# A nanobody against the helices of FliJ

Target, the flagellar export protein FliJ from Hyphomicrobiales: MTSRTDRLRQLVELQKQLKAIHEIRHAGLVREAAAAREEADALMAQSAEQSPVASVFADLYTRRIGAALVRKDEKDRLAREEAGRIASETARANIVRRYYQEALLQEERIAAEREALETITRQVTEK

Starting nanobody: EVQLVESGGGTVQPGGSLRLSCEVSGTSLFFLLMGWDRQAPGKQRELVATILLNGSTNYADSVKGRFAISRDKDKNTVYLEMNNLKPEDTAVYYCDVQGGVLDAGSFEESWGQGTQVTVSS

Co-folded model of the target and the binder:
């Protein structure tokens, strides 16, 4: 294996790791947005129960619902930013992977040509 | 434009040591992979050692345990410490960088002019 092909293999593996970092961050942000939405929904349900506690603390429920929805929107925005980074890393990784696959194919062609020549040479010298 | 300047080559007796340096300069200094190749007269260029941005290192089997690659994160400089040198290590050693600038979608490869290492008794 040539030095360039080995370096390209190493870059392909590194680029997979870089993309995975952003995928993990993205998944975490999506989960946090979902958790914030579930919190808002639960608070809305509690506020609607018409209990003495809900009546006394109506302003608190309103503020907490609002805060949860703001946090959901913030996590959604950050998740979209990570999705953009995943797209950029995917494009970069595809470029390196294409160069690596082309280098492997060229080495396979060269090896096959050398083996065919060695076979012809052996046949000629066996006379 | 990326420029690579190798230094530290020379002549040494078998069992000796040398330290190669490669300073990489240009307007953007972010590289994913840096490393060293070598080429002896009449032989194909071969990989000696690589170091990736995440700190991973790789070595040719013929140099494992004798050579160590490192990089200076602040100066974009890569080093090759060569110990217990043997006559078969005689070659021109080239510094290589890959990965290009921070701009996504860009892929660049650059090589230095090389530095001669000679191991002779």
């Amino acid at each position: 294996m040539t030095s360039r092909t080995d370096r390209l293999r190493q870059l392909v593996e590194l680029q997979k790791q870089l993309k995975a970092i952003h995928e993990i961050r993205h998944a975490g942000l999506v989960r946090e947005a979902a958790a914030a939405r579930e919190e808002a929904d639960a608070l809305m349900a509690q506020s609607a129960e018409q209990s003495p506690v809900a009546s006394v603390f109506a302003d608190l429920y309103t503020r907490r619902i609002g805060a949860a929805l703001v946090r959901k929107d913030e996590k959604d925005r950050l998740a979209r930013e990570e999705a953009g980074r995943i797209a950029s890393e995917t494009a970069r990784a595809n470029i390196v992977r294409r160069y690596y696959q082309e280098a492997l194919l060229q080495e396979e062609r060269i090896a096959a040509e050398r083996e065919a020549l060695e076979t012809i040479t052996r046949q000629v010298t066996e006379k | 434009e990326v420029q690579l300047v190798e230094s530290g080559g020379g002549t040494v007796q078998p069992g000796g040591s040398l330290r190669l340096s490669c300073e990489v300069s240009g307007t953007s200094l972010f590289f994913l992979l840096m490393g060293w190749d070598r080429q002896a007269p009449g032989k194909q260029r071969e990989l000696v050692a690589t170091i990736l941005l995440n700190g991973s290192t790789n070595y040719a089997d013929s140099v494992k345990g004798r050579f160590a690659i490192s990089r200076d994160k602040d100066k974009n400089t890569v080093y090759l410490e060569m110990n217990n040198l043997k006559p078969e290590d005689t070659a021109v050693y080239y510094c290589d960088v890959q990965g290009g600038v921070l701009d996504a979608g860009s892929f660049e490869e650059s090589w230095g002019q090389g530095t001669q290492v000679t191991v002779s008794s």

The site lay on FliJ's helices. The nanobody's Leu32 and Leu33 covered a stretch including target Leu11 and Leu14, while its Phe107 reached Leu8, Leu11, Val96 and Tyr99. Binder Asp37 and Asp96 formed salt bridges with target Arg7, and binder Glu109 with target Arg4. Numbering runs sequentially along each chain, without an antibody scheme. Nothing was measured in the lab: every structure and outcome was computed.

## CDR3 and CDR2 along the N-terminal helix

Relative to the starting design, p.Gln98Ile greatly weakened the predicted association. Gln98, in CDR3, had rested against target Arg7 and Leu11, whereas the isoleucine candidate found no reliable pose. A branched, wholly nonpolar side chain may have fitted poorly beside the charged arginine.

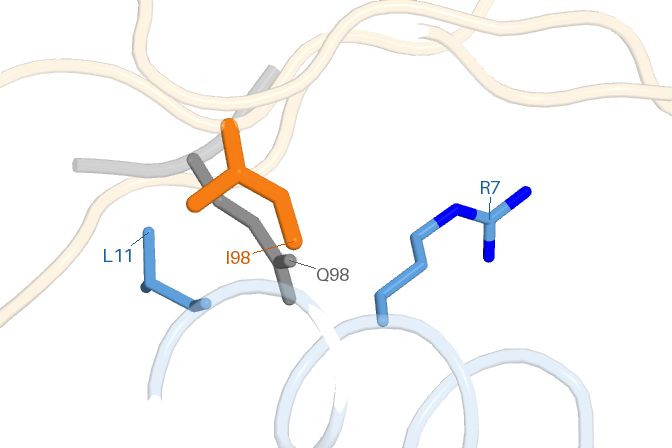
Close-up of p.Gln98Ile with target Arg7 and Leu11, showing the old side chain in gray, the new one in orange and target residues in blue. Each close-up shows one of several predicted models, with close polar atoms joined by dashes; the text follows the consensus of the predictions, so the two can differ.

For the CDR2 candidate p.Asn54Val, computed affinity was far lower. Asn54 had touched target Leu14 and hydrogen-bonded to Gln17. Valine cannot make that side-chain bond, which may be why no dependable complex emerged.

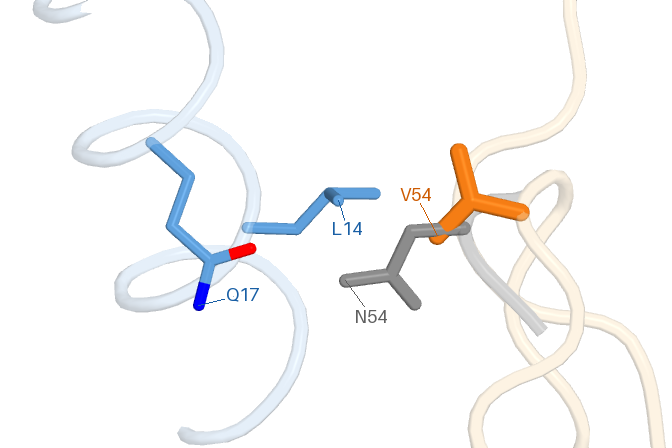
The p.Asn54Val candidate laid onto the earlier design's pose, with target Leu14 and Gln17.

At the same position, p.Asn54Leu also sharply decreased predicted affinity. Leucine is closer to asparagine in shape, yet the placement was again uncertain, pointing to the polar amide as the missing feature.

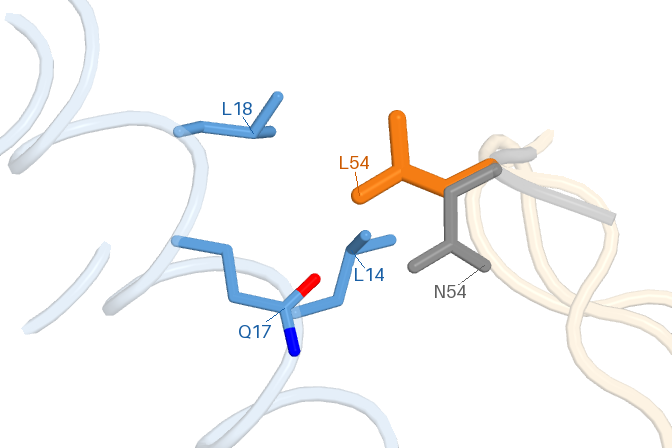
The p.Asn54Leu candidate laid onto the earlier design's pose, with target Leu14, Gln17 and Leu18.

The p.Gln98Ser candidate was predicted to bind more strongly than the starting design and became the current lead. Serine gave up glutamine's packing on target Arg7 and only grazed Leu11, so added contact did not explain the gain. Taken with the isoleucine result, this suggested a tight spot suited to a small, polar residue.

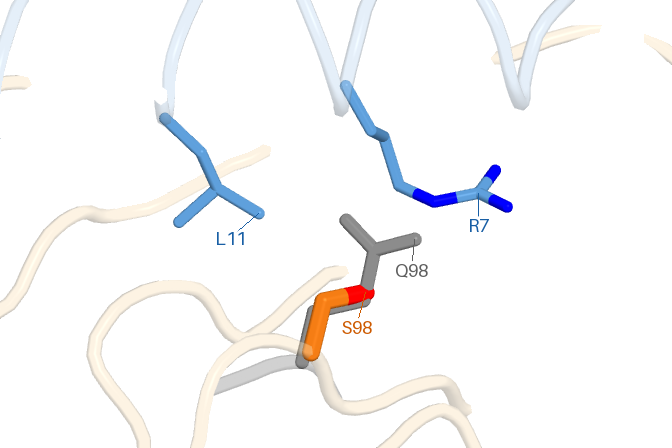
Close-up of p.Gln98Ser with target Arg7 and Leu11.

With p.Glu109Phe in CDR3, the binder was expected to bind far less tightly than the current lead. The mutation removed the salt bridge to target Arg4, and no convincing pose remained. An aromatic ring apparently could not substitute for the negative charge.

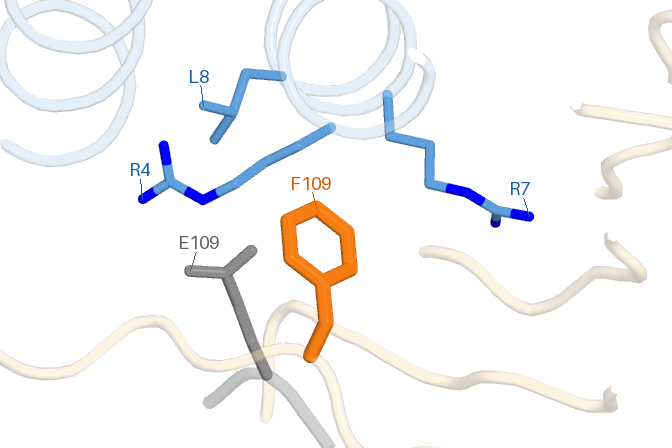
Close-up of p.Glu109Phe with target Arg4, Arg7 and Leu8.

Relative to the current lead, p.Leu52Thr in CDR2 weakened the modelled association. Threonine still met target Leu14, as leucine had, but binder Thr50, Asn54 and Asn58 lost their packing on target Arg7, Leu14 and Gln10, respectively. Branching close to the backbone may have unsettled the neighbouring residues.

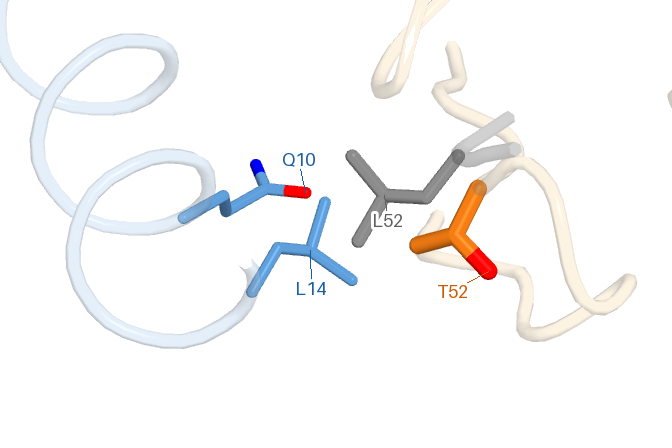
Close-up of p.Leu52Thr with target Gln10 and Leu14.

## CDR1 and the CDR3 loop

For p.Phe30Val in CDR1, predicted affinity was higher, and this candidate became the current lead, retaining Ser98. Neither residue at position 30 made steady contact with FliJ. The gains appeared in CDR3, where the backbones of Ala104 and Ser106 now hydrogen-bonded to target Arg92 and Phe107 lay against that arginine. The effect was presumably indirect, with the smaller side chain letting the loops settle differently.

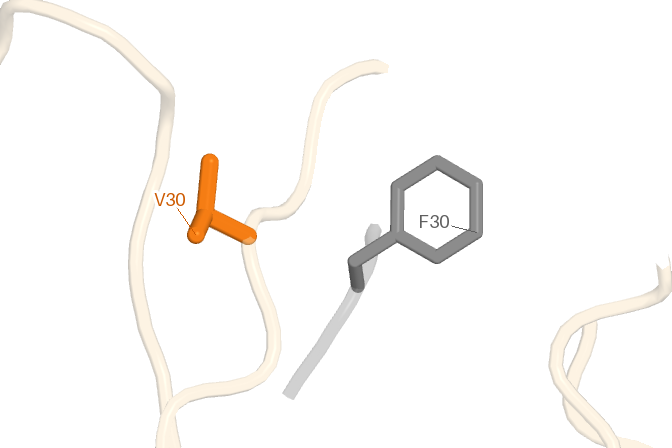
Close-up of p.Phe30Val, with no target residue near enough to be drawn.

Within CDR3, p.Gly100Leu decreased the binder's computed affinity. Glycine had merely brushed target Arg92, while leucine packed against Arg92, Ile95 and Val96. However, the Ala104 and Ser106 backbone bonds to Arg92 disappeared, as did the contact of binder Leu32 with target Gln15. Glycine's small size or flexibility probably allowed a loop shape worth more than the extra hydrophobic contact.

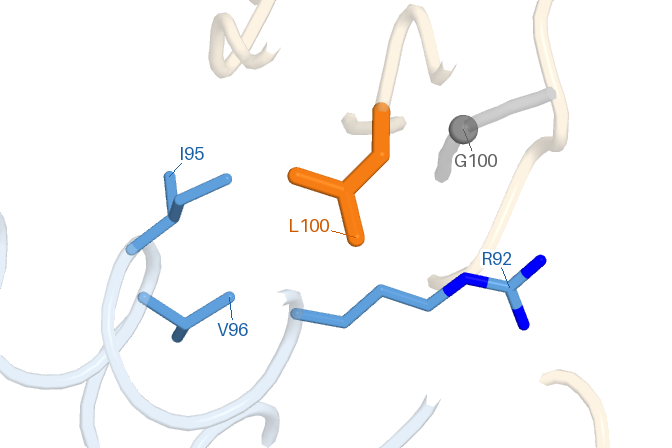
Close-up of p.Gly100Leu with target Arg92, Ile95 and Val96.

## CDR2 around target Leu14

The p.Asn54Leu mutation, now made on the lead carrying Val30 and Ser98, was predicted to give weaker binding. This time a pose was obtained, in which leucine touched target Leu14 and Leu18 but lacked asparagine's hydrogen bond to Gln17. Binder Leu52 also left target Gln10, and Val101 and Ala104 lost their backbone bonds to Arg92. As before, nonpolar surface seemed a poor exchange for the amide.

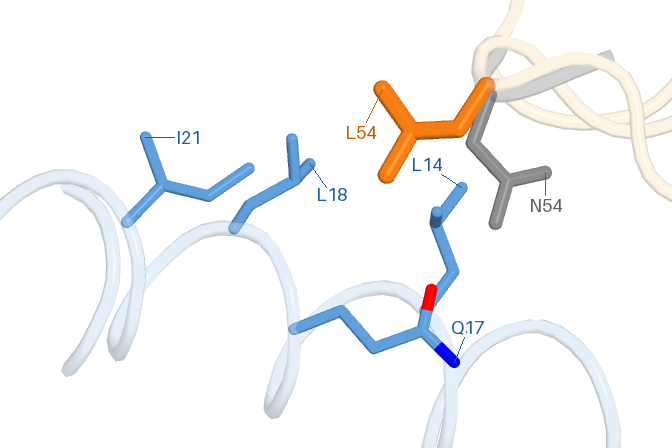
Close-up of p.Asn54Leu with target Leu14, Gln17, Leu18 and Ile21.

With p.Leu52Asn, the binder was expected to bind about as tightly, and the mutation was not kept. Leucine had contacted target Gln10 and Leu14 in this lead, and asparagine retained only Leu14. Binder Ser98 gained packing on target Leu11, while Asn54 lost it on Leu14. Asparagine branches at the same carbon as leucine, unlike threonine, so shape may have mattered more here than hydrophobicity.

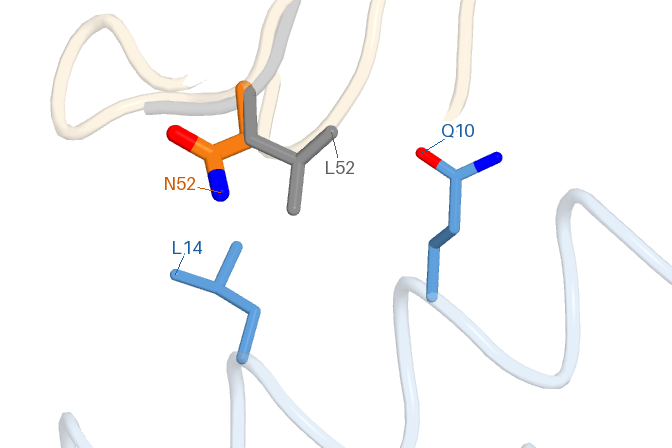
Close-up of p.Leu52Asn with target Gln10 and Leu14.

Relative to the current lead, p.Ser56Asn left the predicted association essentially unchanged. Neither polar side chain at this CDR2 position engaged FliJ consistently, and serine stayed.

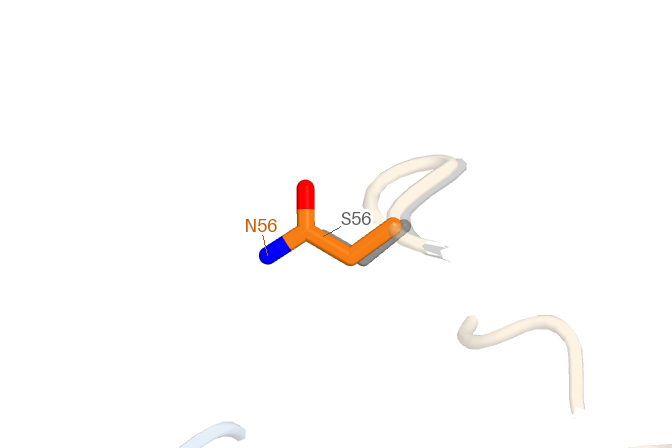
Close-up of p.Ser56Asn, with no target residue within drawing range.

For p.Leu52Trp, modelled affinity was much lower. Tryptophan kept leucine's contacts with target Gln10 and Leu14, added a hydrogen bond to Gln10 and reached Glu13. Meanwhile, binder Asn54 lost both Leu14 and its bond to Gln17, and Val101 lost its backbone bond to Arg92. The large ring probably made its own contacts by pushing its neighbour away from the helix.

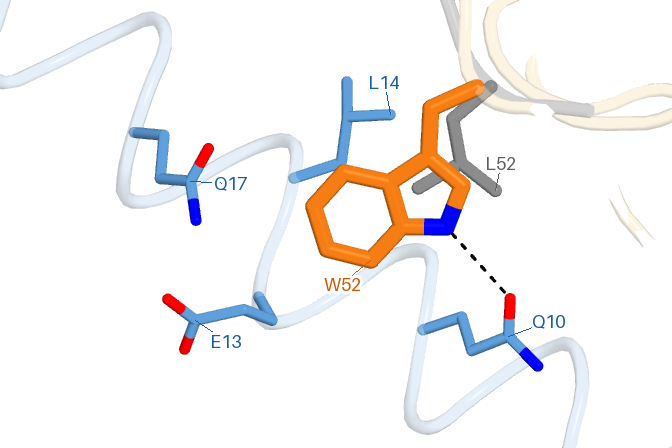
Close-up of p.Leu52Trp with target Gln10, Glu13, Leu14 and Gln17.

## CDR3 near target Arg92, and the CDR1 face

Within CDR3, p.Ser106Arg decreased predicted affinity. Serine's backbone had bonded to target Arg92, whereas arginine only skimmed Ile95. Binder Ala104 also lost its bond to Arg92, and Phe107 came away from Arg92 and Ile95. Although the lost bonds involved the backbone, a long, positive side chain near another arginine could plausibly have displaced the loop.

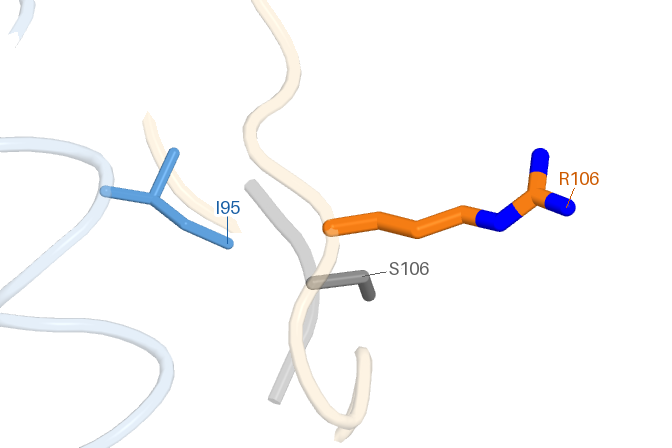
Close-up of p.Ser106Arg with target Ile95.

The p.Asp103Gly candidate, also in CDR3, was predicted to bind more weakly than the current lead. Aspartate had only lightly touched target Arg85 and Ser88, and glycine made no lasting contact. Yet binder Ala104, Ser106 and Phe107 all lost their hold on Arg92. Aspartate may have steadied the loop, or its charge may have suited this arginine-rich surface.

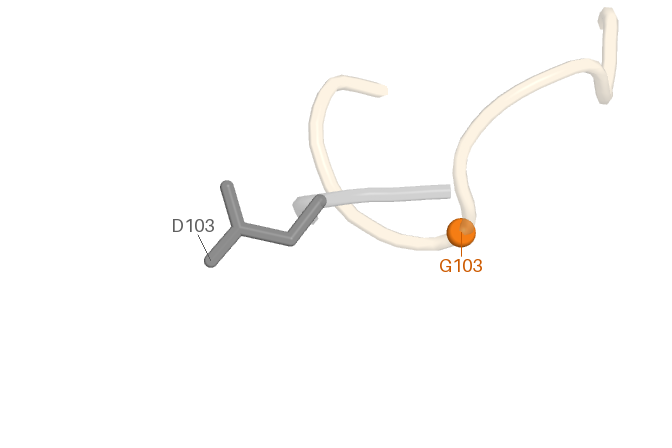
Close-up of p.Asp103Gly with the old binder laid onto the new pose and no target residue near enough to be drawn.

With p.Leu32Lys in CDR1, the binder was expected to bind far less tightly. Leucine had nestled against target Leu11, Leu14 and Gln15, but lysine scarcely reached Leu14, and the pose shifted. Binder Phe31, Leu52 and Val101 picked up target Leu18, Gln17 and Val96, respectively, while Leu33, Leu52 and Asn54 lost Arg7, Gln10 and Leu14. The cost of burying a charge against leucines likely drove the rearrangement.

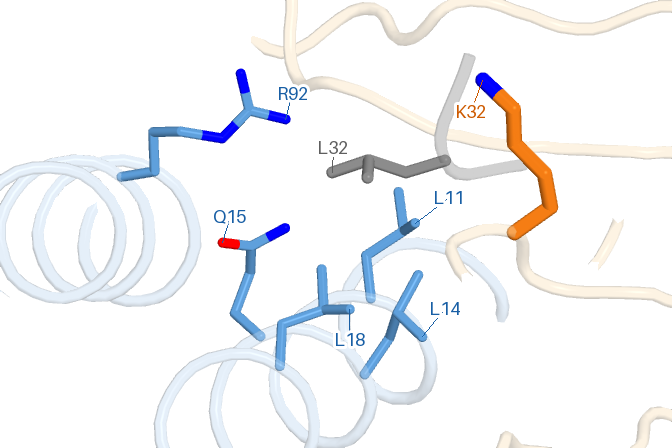
Close-up of p.Leu32Lys with target Leu11, Leu14, Gln15, Leu18 and Arg92.

## What FliJ wants from a binder

The best design carried p.Gln98Ser and p.Phe30Val. It was predicted to bind far better than the starting nanobody, with moderate confidence in its modelled interface.

Final sequence: EVQLVESGGGTVQPGGSLRLSCEVSGTSLVFLLMGWDRQAPGKQRELVATILLNGSTNYADSVKGRFAISRDKDKNTVYLEMNNLKPEDTAVYYCDVSGGVLDAGSFEESWGQGTQVTVSS

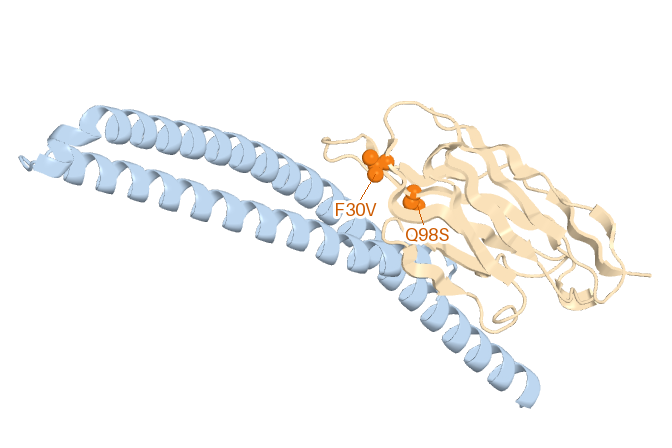
The whole final complex, with FliJ in pale blue, the nanobody in pale orange and the side chains that differ from the start as orange spheres.

The predictions favored a hydrophobic centre with polar partners around it. Binder Leu32, Leu33 and Phe107 covered the patch around target Leu11, although only Leu32 was varied, and it did not tolerate lysine. Acidic residues met the target's arginines, with Glu109 at Arg4 and the untested Asp37 and Asp96 at Arg7. In CDR2, position 54 favored asparagine's bond to target Gln17, and position 52 accepted leucine or asparagine but not threonine or tryptophan.

The models also favored small, polar Ser98 and the smaller valine at position 30, along with Gly100, Asp103 and Ser106, which appeared to keep the CDR3 backbone bonded to target Arg92. They disfavored replacing polar partners with hydrophobic residues, placing positive charge beside the leucine patch or Arg92, and adding bulk that gained local contacts at the expense of neighbouring hydrogen bonds.